Mutating a minibinder against a bacterial pyridoxamine 5'-phosphate oxidase family protein

The target was a bacterial protein of the pyridoxamine 5'-phosphate oxidase family, or possibly one domain of it.

Target sequence: MATPQLGPAYWTMDATPEESMVAWSAFADAAPDLASRGRALFERTGSGEALLASVREDLPPRIHPINVGIVDGKLVAFLIVGSGKVADLAADGRYALHAHQDPAVPHEFQVRGRAHEVHDRTLRTEAATAWPFEVDDGYRLFEFGVEHAIFGERGSADDWPPVYTSWKAS

The starting design was a minibinder of 81 residues: SKEDFIEMVKHAVREFGRAAEKTDDEEKKKAYLAAKVEAEKLLEEMEKATTPEEIEKVLQKLKALVDKNFGPLSPPMHLDL

In silico complex, binder last:
Amino acid sequence: MATPQLGPAYWTMDATPEESMVAWSAFADAAPDLASRGRALFERTGSGEALLASVREDLPPRIHPINVGIVDGKLVAFLIVGSGKVADLAADGRYALHAHQDPAVPHEFQVRGRAHEVHDRTLRTEAATAWPFEVDDGYRLFEFGVEHAIFGERGSADDWPPVYTSWKAS
Amino acid sequence: SKEDFIEMVKHAVREFGRAAEKTDDEEKKKAYLAAKVEAEKLLEEMEKATTPEEIEKVLQKLKALVDKNFGPLSPPMHLDL
């Protein structure tokens, strides 16, 4: 028996993409030790330095350094309007983020999932106030849903192999 | 969109101005102010541009200017064209 297709009115009762994504706070509630350690790595340099990988359909992936932050329980970034990474996230949304590593204490932290543009002006203002550089209309704000996270523990450059802990959203 | 690209160029003008205000290095200050003037010229070019080829030319000039002054991998200014 095939599942019937629901009509348009039924769709208007469904959550928006932003409402269905797993916010950082939901990940942190589910895996508090992993989230706490990952957050420390994002915040290690004081500016939230991370590498963002983004994709769009059949195009080769892009990878670029960005700044991330956790604001109001949401993992977010301001990205330059008109950039290729913005085009990727707006059209596709799939991403990976890797925290900036300290070569002397090279712990690893990566999250993957889908990103969506934030249009909420209250969240934008809160994020901009907390941001390590001045934010203006030259930036679009994105939230990163956390579908998968991995922490690799390496206490020194000679510490090998890393001890991995992972989490996946149900 | 062309509006996003116009805003991108306006953003660069503002950032060169801010960088010039923040630096104590007189050589860097002069370079940032010169870059601001160049970015203002690029803004005029972008506002006049009507074809994809004209827009791409302005974007490549802007990228070169930003990379020269902020480095090609600076997160706040990495244009990623």

The site on the target comprised a strand segment from Arg62 to Asn67, a stretch from Ile80 to Lys85, and an acidic loop running from Phe133 into Tyr139 and Arg140. The binder met the last two with its first helix, and reached all three with a loop at its C-terminal end. All structures and binding effects described here were computed, and none was measured. Each mutant was made from the baseline, meaning the best design up to that point, and compared with it. Mutations always refer to the binder.

Mutant 1. The binder bearing His78→Asn was predicted to engage the target about as tightly as the baseline did. In the binder's loop, His78 had rested against target His64 and made a backbone hydrogen bond with target Lys85. Asn78 kept that bond and used its amide to reach Lys85 and the backbone of target Pro65, but left His64. The polar gains may have just offset the lost ring contact. The starting design remained the baseline.

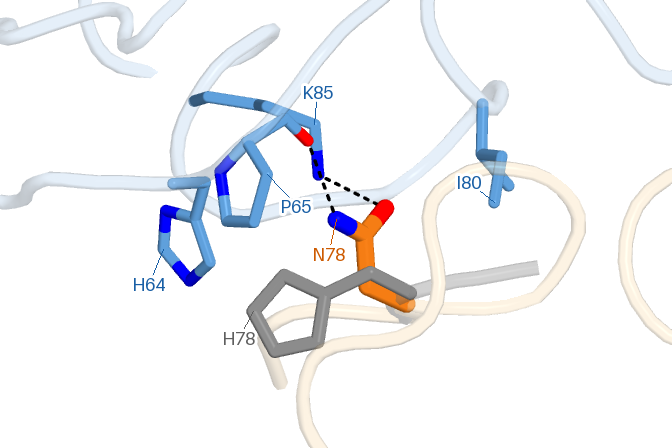
His78→Asn near target His64, Pro65, Ile80 and Lys85, with the old side chain in gray, the new one in orange and target residues in blue. These views use one predicted model apiece and draw its polar contacts as dashes; the discussion ignores those that don't recur across predictions.

Mutant 2. As far as binding the target went, His78→Arg was predicted to be detrimental. The complex could not be modelled reliably, so there were no new contacts to inspect. A long, positive side chain would plausibly be unwelcome beside target Lys85, where neutral asparagine had been tolerated. The mutation was dropped.

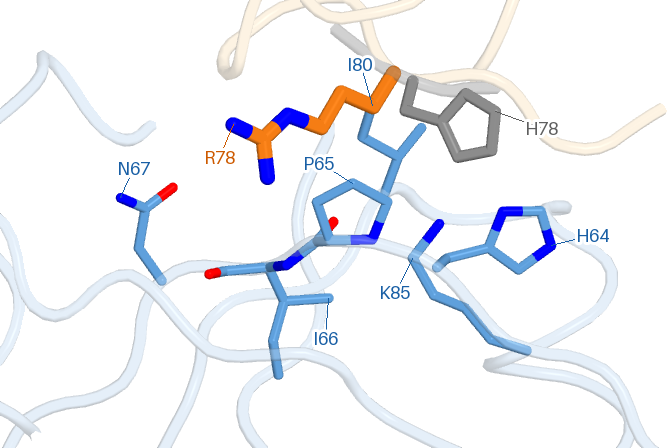
His78→Arg among target His64, Pro65, Ile66, Asn67, Ile80 and Lys85.

Mutant 3. With Met8→Tyr present, the binder's hold on the target was expected to loosen. Met8, in the first helix, had lain across target Ile80, Val81 and Gly82. The mutant's placement was uncertain, but a rigid aromatic ring may fit poorly where flexible methionine can follow the surface. Met8 stayed.

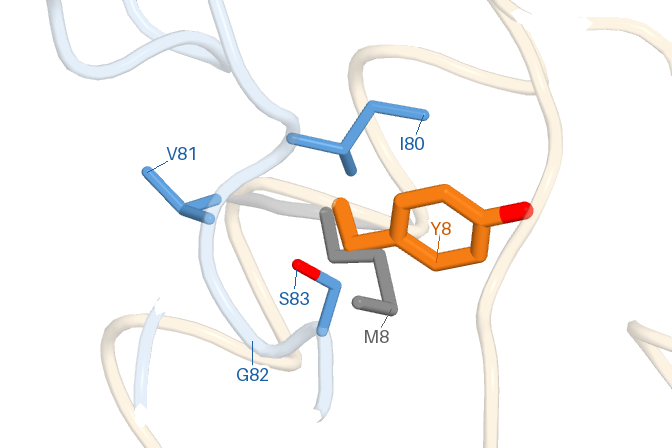
Met8→Tyr beside target Ile80, Val81, Gly82 and Ser83.

Mutant 4. The binder bearing Pro76→His was predicted to engage the target more tightly than the baseline did. Pro76, in the loop, had touched target Phe133 and hydrogen-bonded to target Tyr139 through its backbone. His76 kept the Phe133 contact and bonded to Tyr139 through its side chain, suggesting that a polar ring suited this aromatic pair. Elsewhere, binder His11 gained contact with target Ile80, while binder Asp4 lost its salt bridge to target Arg140. This mutant became the baseline.

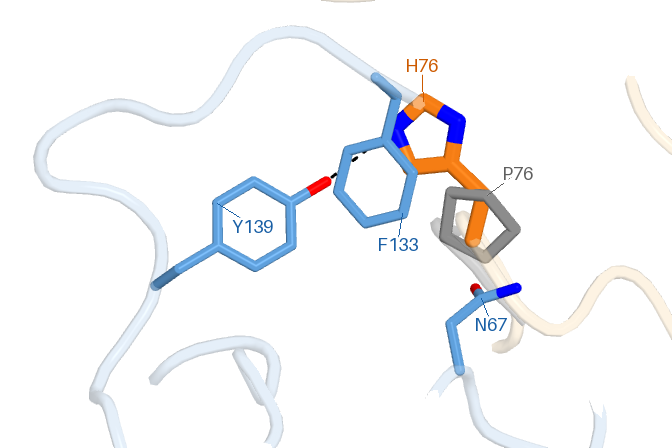
Pro76→His with target Asn67, Phe133 and Tyr139.

Mutant 5. For target binding, the combination of Phe5→Leu, Glu15→Pro and Leu79→Asp was predicted to be severely detrimental. In the baseline, Phe5 had grazed target Gly82, Glu15 had sat near target Asp136, and Leu79 had leaned on target Ile80. No dependable binding mode emerged for the mutant. Proline could have disrupted the first helix, and aspartate put a charge where a hydrophobic contact had been, but the causes could not be separated. All three were discarded.

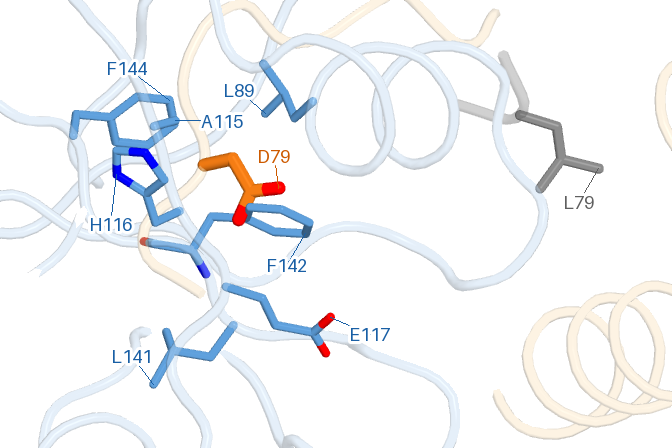
Leu79→Asp, with the mutant laid onto the earlier design's pose, and target Leu89, Ala115, His116, Glu117, Leu141, Phe142 and Phe144.

Mutant 6. Once Glu15→Ala was in place, the binder's hold was expected to loosen. Glu15 had been close to the like charge of target Asp136, and Ala15 made no lasting contact. Binder Asp4 regained its salt bridge to target Arg140, but binder His76 now bonded to target Tyr139 through its backbone instead of its side chain. That shift may have cost more than relieving the repulsion gained. Glu15 was retained.

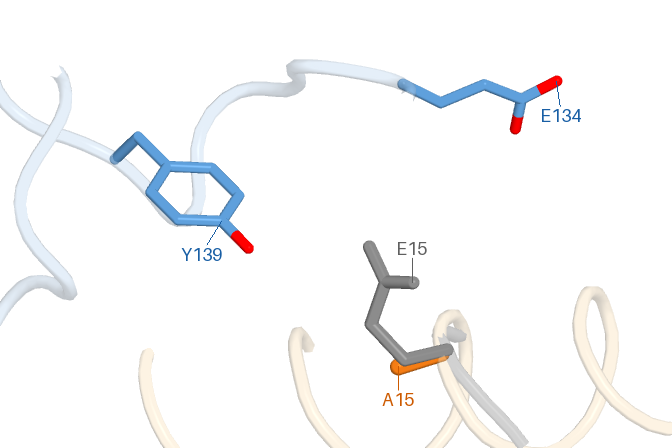
Glu15→Ala near target Glu134 and Tyr139.

Mutant 7. The binder bearing Glu7→Pro was predicted to engage the target less tightly than the baseline did. Glu7 had touched target Val81, whereas Pro7 touched target Asp137. Further along the helix, His11 left target Ile80, Glu15 no longer sat near target Asp136, and Arg18 lost its salt bridge to that aspartate. Proline lacks the backbone NH that a helix relies on, and it probably disturbed how this one lay. The baseline was unchanged.

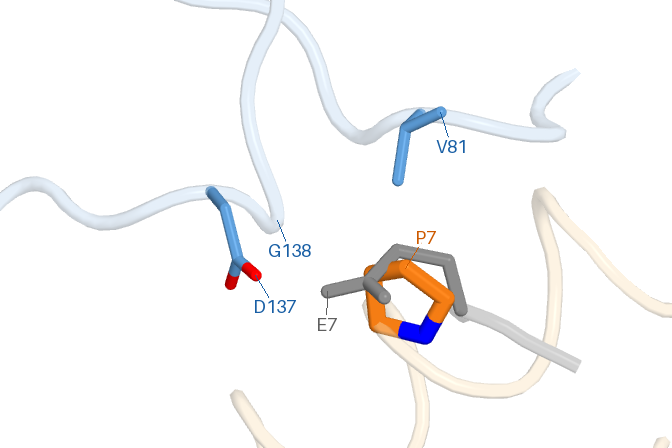
Glu7→Pro beside target Val81, Asp137 and Gly138.

Mutant 8. As far as binding went, Asp4→Arg, Arg14→Asn and His76→Val together were computed to be detrimental. Position 4 moved from target Val81 to target Gly82, hydrogen-bonding to its backbone. Asn14 lost the salt bridge that arginine had made with target Asp136, and Val76 still touched target Phe133 but made no bond to target Tyr139. Binder Met8 and Leu79 both left target Ile80. These losses apparently outweighed the gains, which included a bond from binder Glu15 to Tyr139, though no single mutation could be blamed. None was kept.

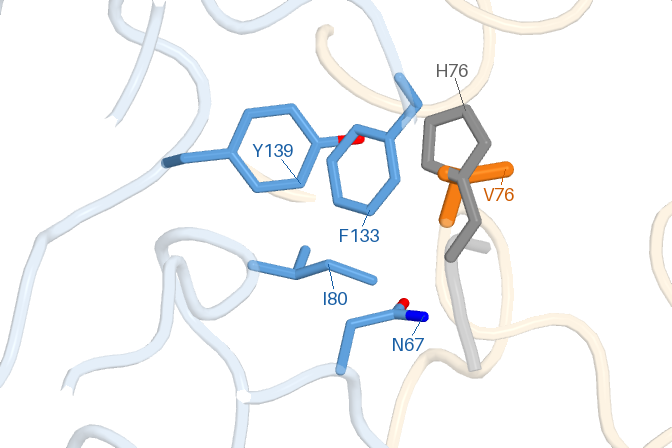
His76→Val with target Asn67, Ile80, Phe133 and Tyr139.

Mutant 9. With Met8→Phe, His11→Met and Pro75→His present, the binder's hold was expected to loosen greatly. Met8 had covered target Ile80, Gly82 and Ser83. His11 had nestled against target Ile80, Gly138 and Tyr139, hydrogen-bonding to the tyrosine, and Pro75 had fitted against target Glu49, Pro65 and Ile66. The mutant could not be placed with any certainty. A ring at position 8 echoed mutant 3, but any of the changes could have been responsible, and all were set aside.

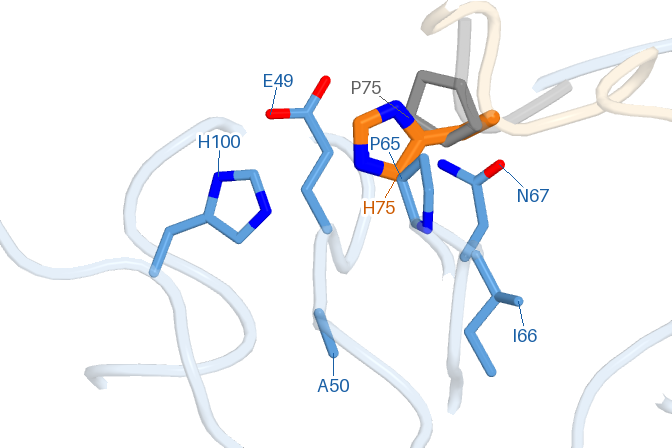
Pro75→His among target Glu49, Ala50, Pro65, Ile66, Asn67 and His100.

Mutant 10. The binder bearing His78→Asn, now alongside His76, was predicted to engage the target more tightly than the baseline did. Here His78 had only rested against target His64. Asn78 preserved that contact and added hydrogen bonds to target Lys85 and the backbone of target Pro65. Unlike in mutant 1, the amide gained its bonds without giving up His64, which may explain the different result. This mutant became the baseline.

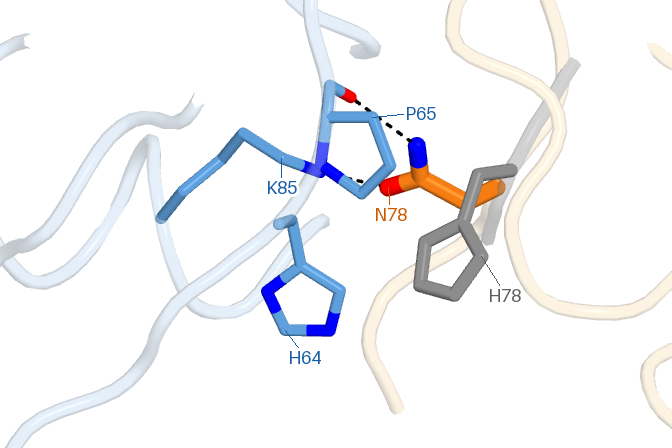
His78→Asn with target His64, Pro65 and Lys85.

Mutant 11. For target binding, Glu7→Ile was predicted to be beneficial. Glu7 had lain against target Val81 and Asp137. Ile7 touched only Val81, and binder Arg14 gained a salt bridge to Asp137. Isoleucine likely gave the valine a hydrophobic partner and removed a negative charge from the acidic loop's vicinity, without the helix disturbance suspected for proline. Ile7 was carried into the baseline.

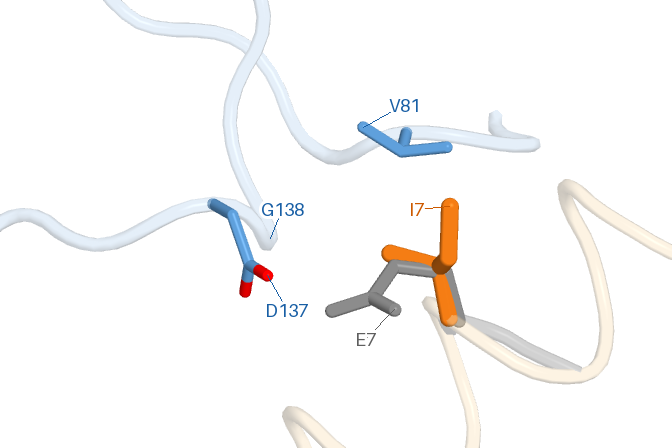
Glu7→Ile beside target Val81, Asp137 and Gly138.

Mutant 12. Once His76→Trp was in place, the binder's hold was expected to loosen. Trp76 still contacted target Phe133, but bonded to target Tyr139 only through its backbone, as proline had. Valine had also lacked the side-chain bond, so histidine's advantage seemed to lie in that bond more than in bulk. His76 stayed.

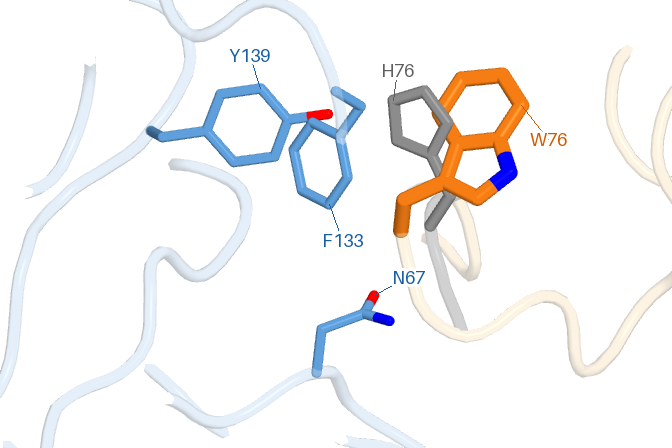
His76→Trp with target Asn67, Phe133 and Tyr139.

Mutant 13. The binder bearing Ala12→Met, Glu45→Lys and Met77→Tyr was predicted to engage the target about as tightly as the baseline did. Positions 12 and 45, in the first and second helices, had no persistent target contact before or after. Tyr77 merely brushed target Ile80, as methionine had. Binder His11 lost its hydrogen bond to target Tyr139, with no evident net cost. The baseline stood.

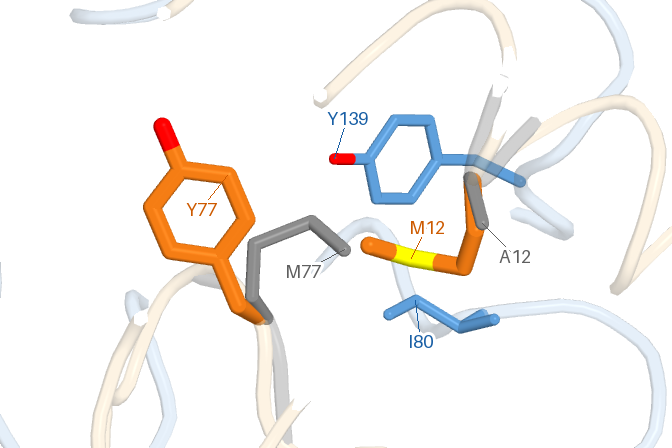
Met77→Tyr and Ala12→Met with target Ile80 and Tyr139.

Mutant 14. As far as binding went, Asp4→Lys, Phe5→Gly and Arg18→Lys together were computed to be severely detrimental. Lys4 touched target Val81 and Gly82 but brought a positive charge near target Arg140. Gly5 gave up phenylalanine's contact with Gly82 and may have weakened the helix. Lys18 kept the salt bridge to target Glu134 but lost the one to target Asp136. Binder Ile7 also left Val81, and binder Met8 and His11 left target Ile80. A few new contacts, such as a bond from His11 to Asp136, apparently did not compensate. The mutations could not be judged separately, and all were dropped.

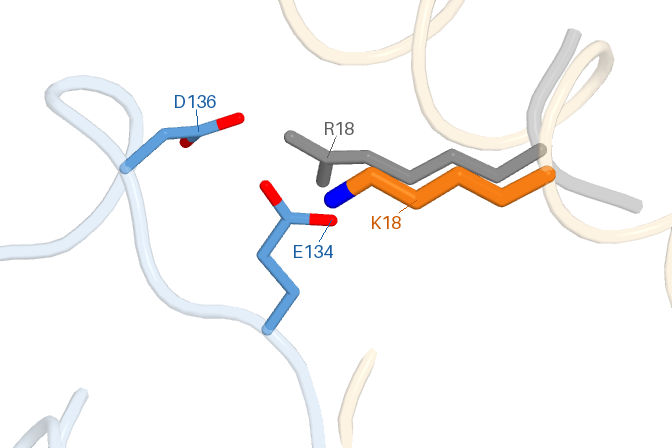
Arg18→Lys with target Glu134 and Asp136.

Mutant 15. With His11→Leu, Glu15→Arg and Arg18→Lys present, the binder's hold was expected to loosen. Leu11 preserved the contacts with target Ile80, Gly138 and Tyr139 but could not hydrogen-bond. Arg15 replaced the like-charge pairing near target Asp136 with bonds to Tyr139 and the backbone of target Glu134. Lys18 again bridged only to Glu134, and binder His76 fell back to a backbone bond with Tyr139. The losses at positions 18 and 76 resembled those in earlier mutants, but neither was isolated as the cause. The baseline was kept.

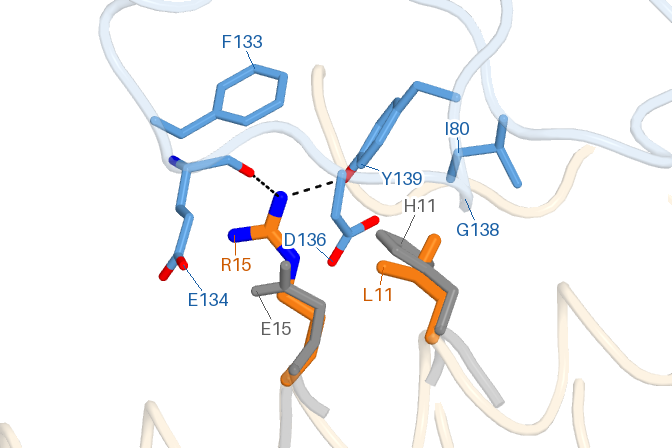
His11→Leu and Glu15→Arg with target Ile80, Phe133, Glu134, Asp136, Gly138 and Tyr139.

Mutant 16. The binder bearing Ala12→Met, Leu73→Phe and Met77→Tyr was predicted to engage the target more tightly than the baseline did. Phe73, in the loop, lay against target Pro65 as leucine had, while Met12 stayed off the target and Tyr77 only skimmed target Ile80. Binder Glu15 took over from His11 in bonding to target Tyr139 and no longer sat near target Asp136, and binder Pro75 gained contact with target Glu49. Aromatic rings stack well on proline, and the comparison with mutant 13 hinted at Phe73. That mutant had also carried Glu45→Lys, however, so the credit remained uncertain. All three mutations were kept.

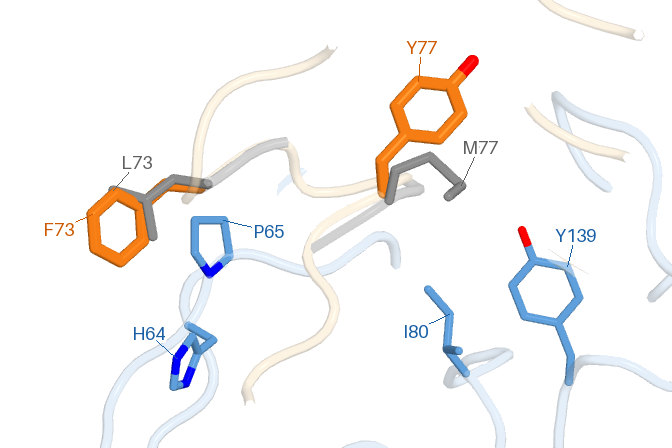
Leu73→Phe and Met77→Tyr with target His64, Pro65, Ile80 and Tyr139.

Mutant 16 was the best design overall. It carried Glu7→Ile, Ala12→Met, Leu73→Phe, Pro76→His, Met77→Tyr and His78→Asn, had a confidently modelled interface, and was predicted to bind far better than the starting design.

Final sequence: SKEDFIIMVKHMVREFGRAAEKTDDEEKKKAYLAAKVEAEKLLEEMEKATTPEEIEKVLQKLKALVDKNFGPFSPHYNLDL

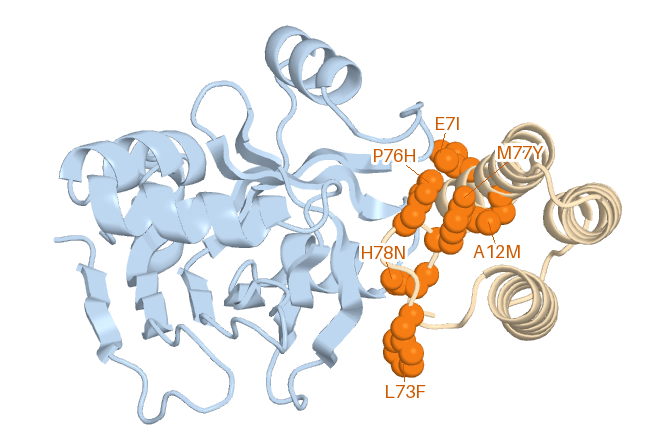
The whole final complex, with the target in pale blue, the binder in pale orange and the side chains that differ from the start as orange spheres.

Along the binder's first helix, the predictions favored hydrophobic Ile7 against target Val81, flexible Met8 over target Ile80, Gly82 and Ser83, and Glu15 within bonding reach of target Tyr139. The best design also kept Phe5 on target Gly82 and His11 against target Ile80 and Tyr139. Its charges complemented the target's, with Arg14 and Arg18 facing the Glu134 and Asp136 patch and Asp4 facing Arg140, although these five binder residues were only ever changed in combination.

In the binder's loop, the predictions favored modestly sized polar side chains: His76 between target Phe133 and Tyr139, and, alongside it, Asn78 bonding to target Pro65 and Lys85. Nonpolar Phe73 and Pro75 covered target Pro65, and Leu79 met target Ile80. Binder Asp80, never mutated, formed salt bridges with target Arg62 and Lys85 and hydrogen-bonded to target His64 and Gly84. The predictions argued against proline in the first helix, an aromatic ring at position 8, alanine at 15, tryptophan at 76 and arginine at 78, and, less certainly, against a positive charge at 4 or the loss of either arginine facing the acidic loop.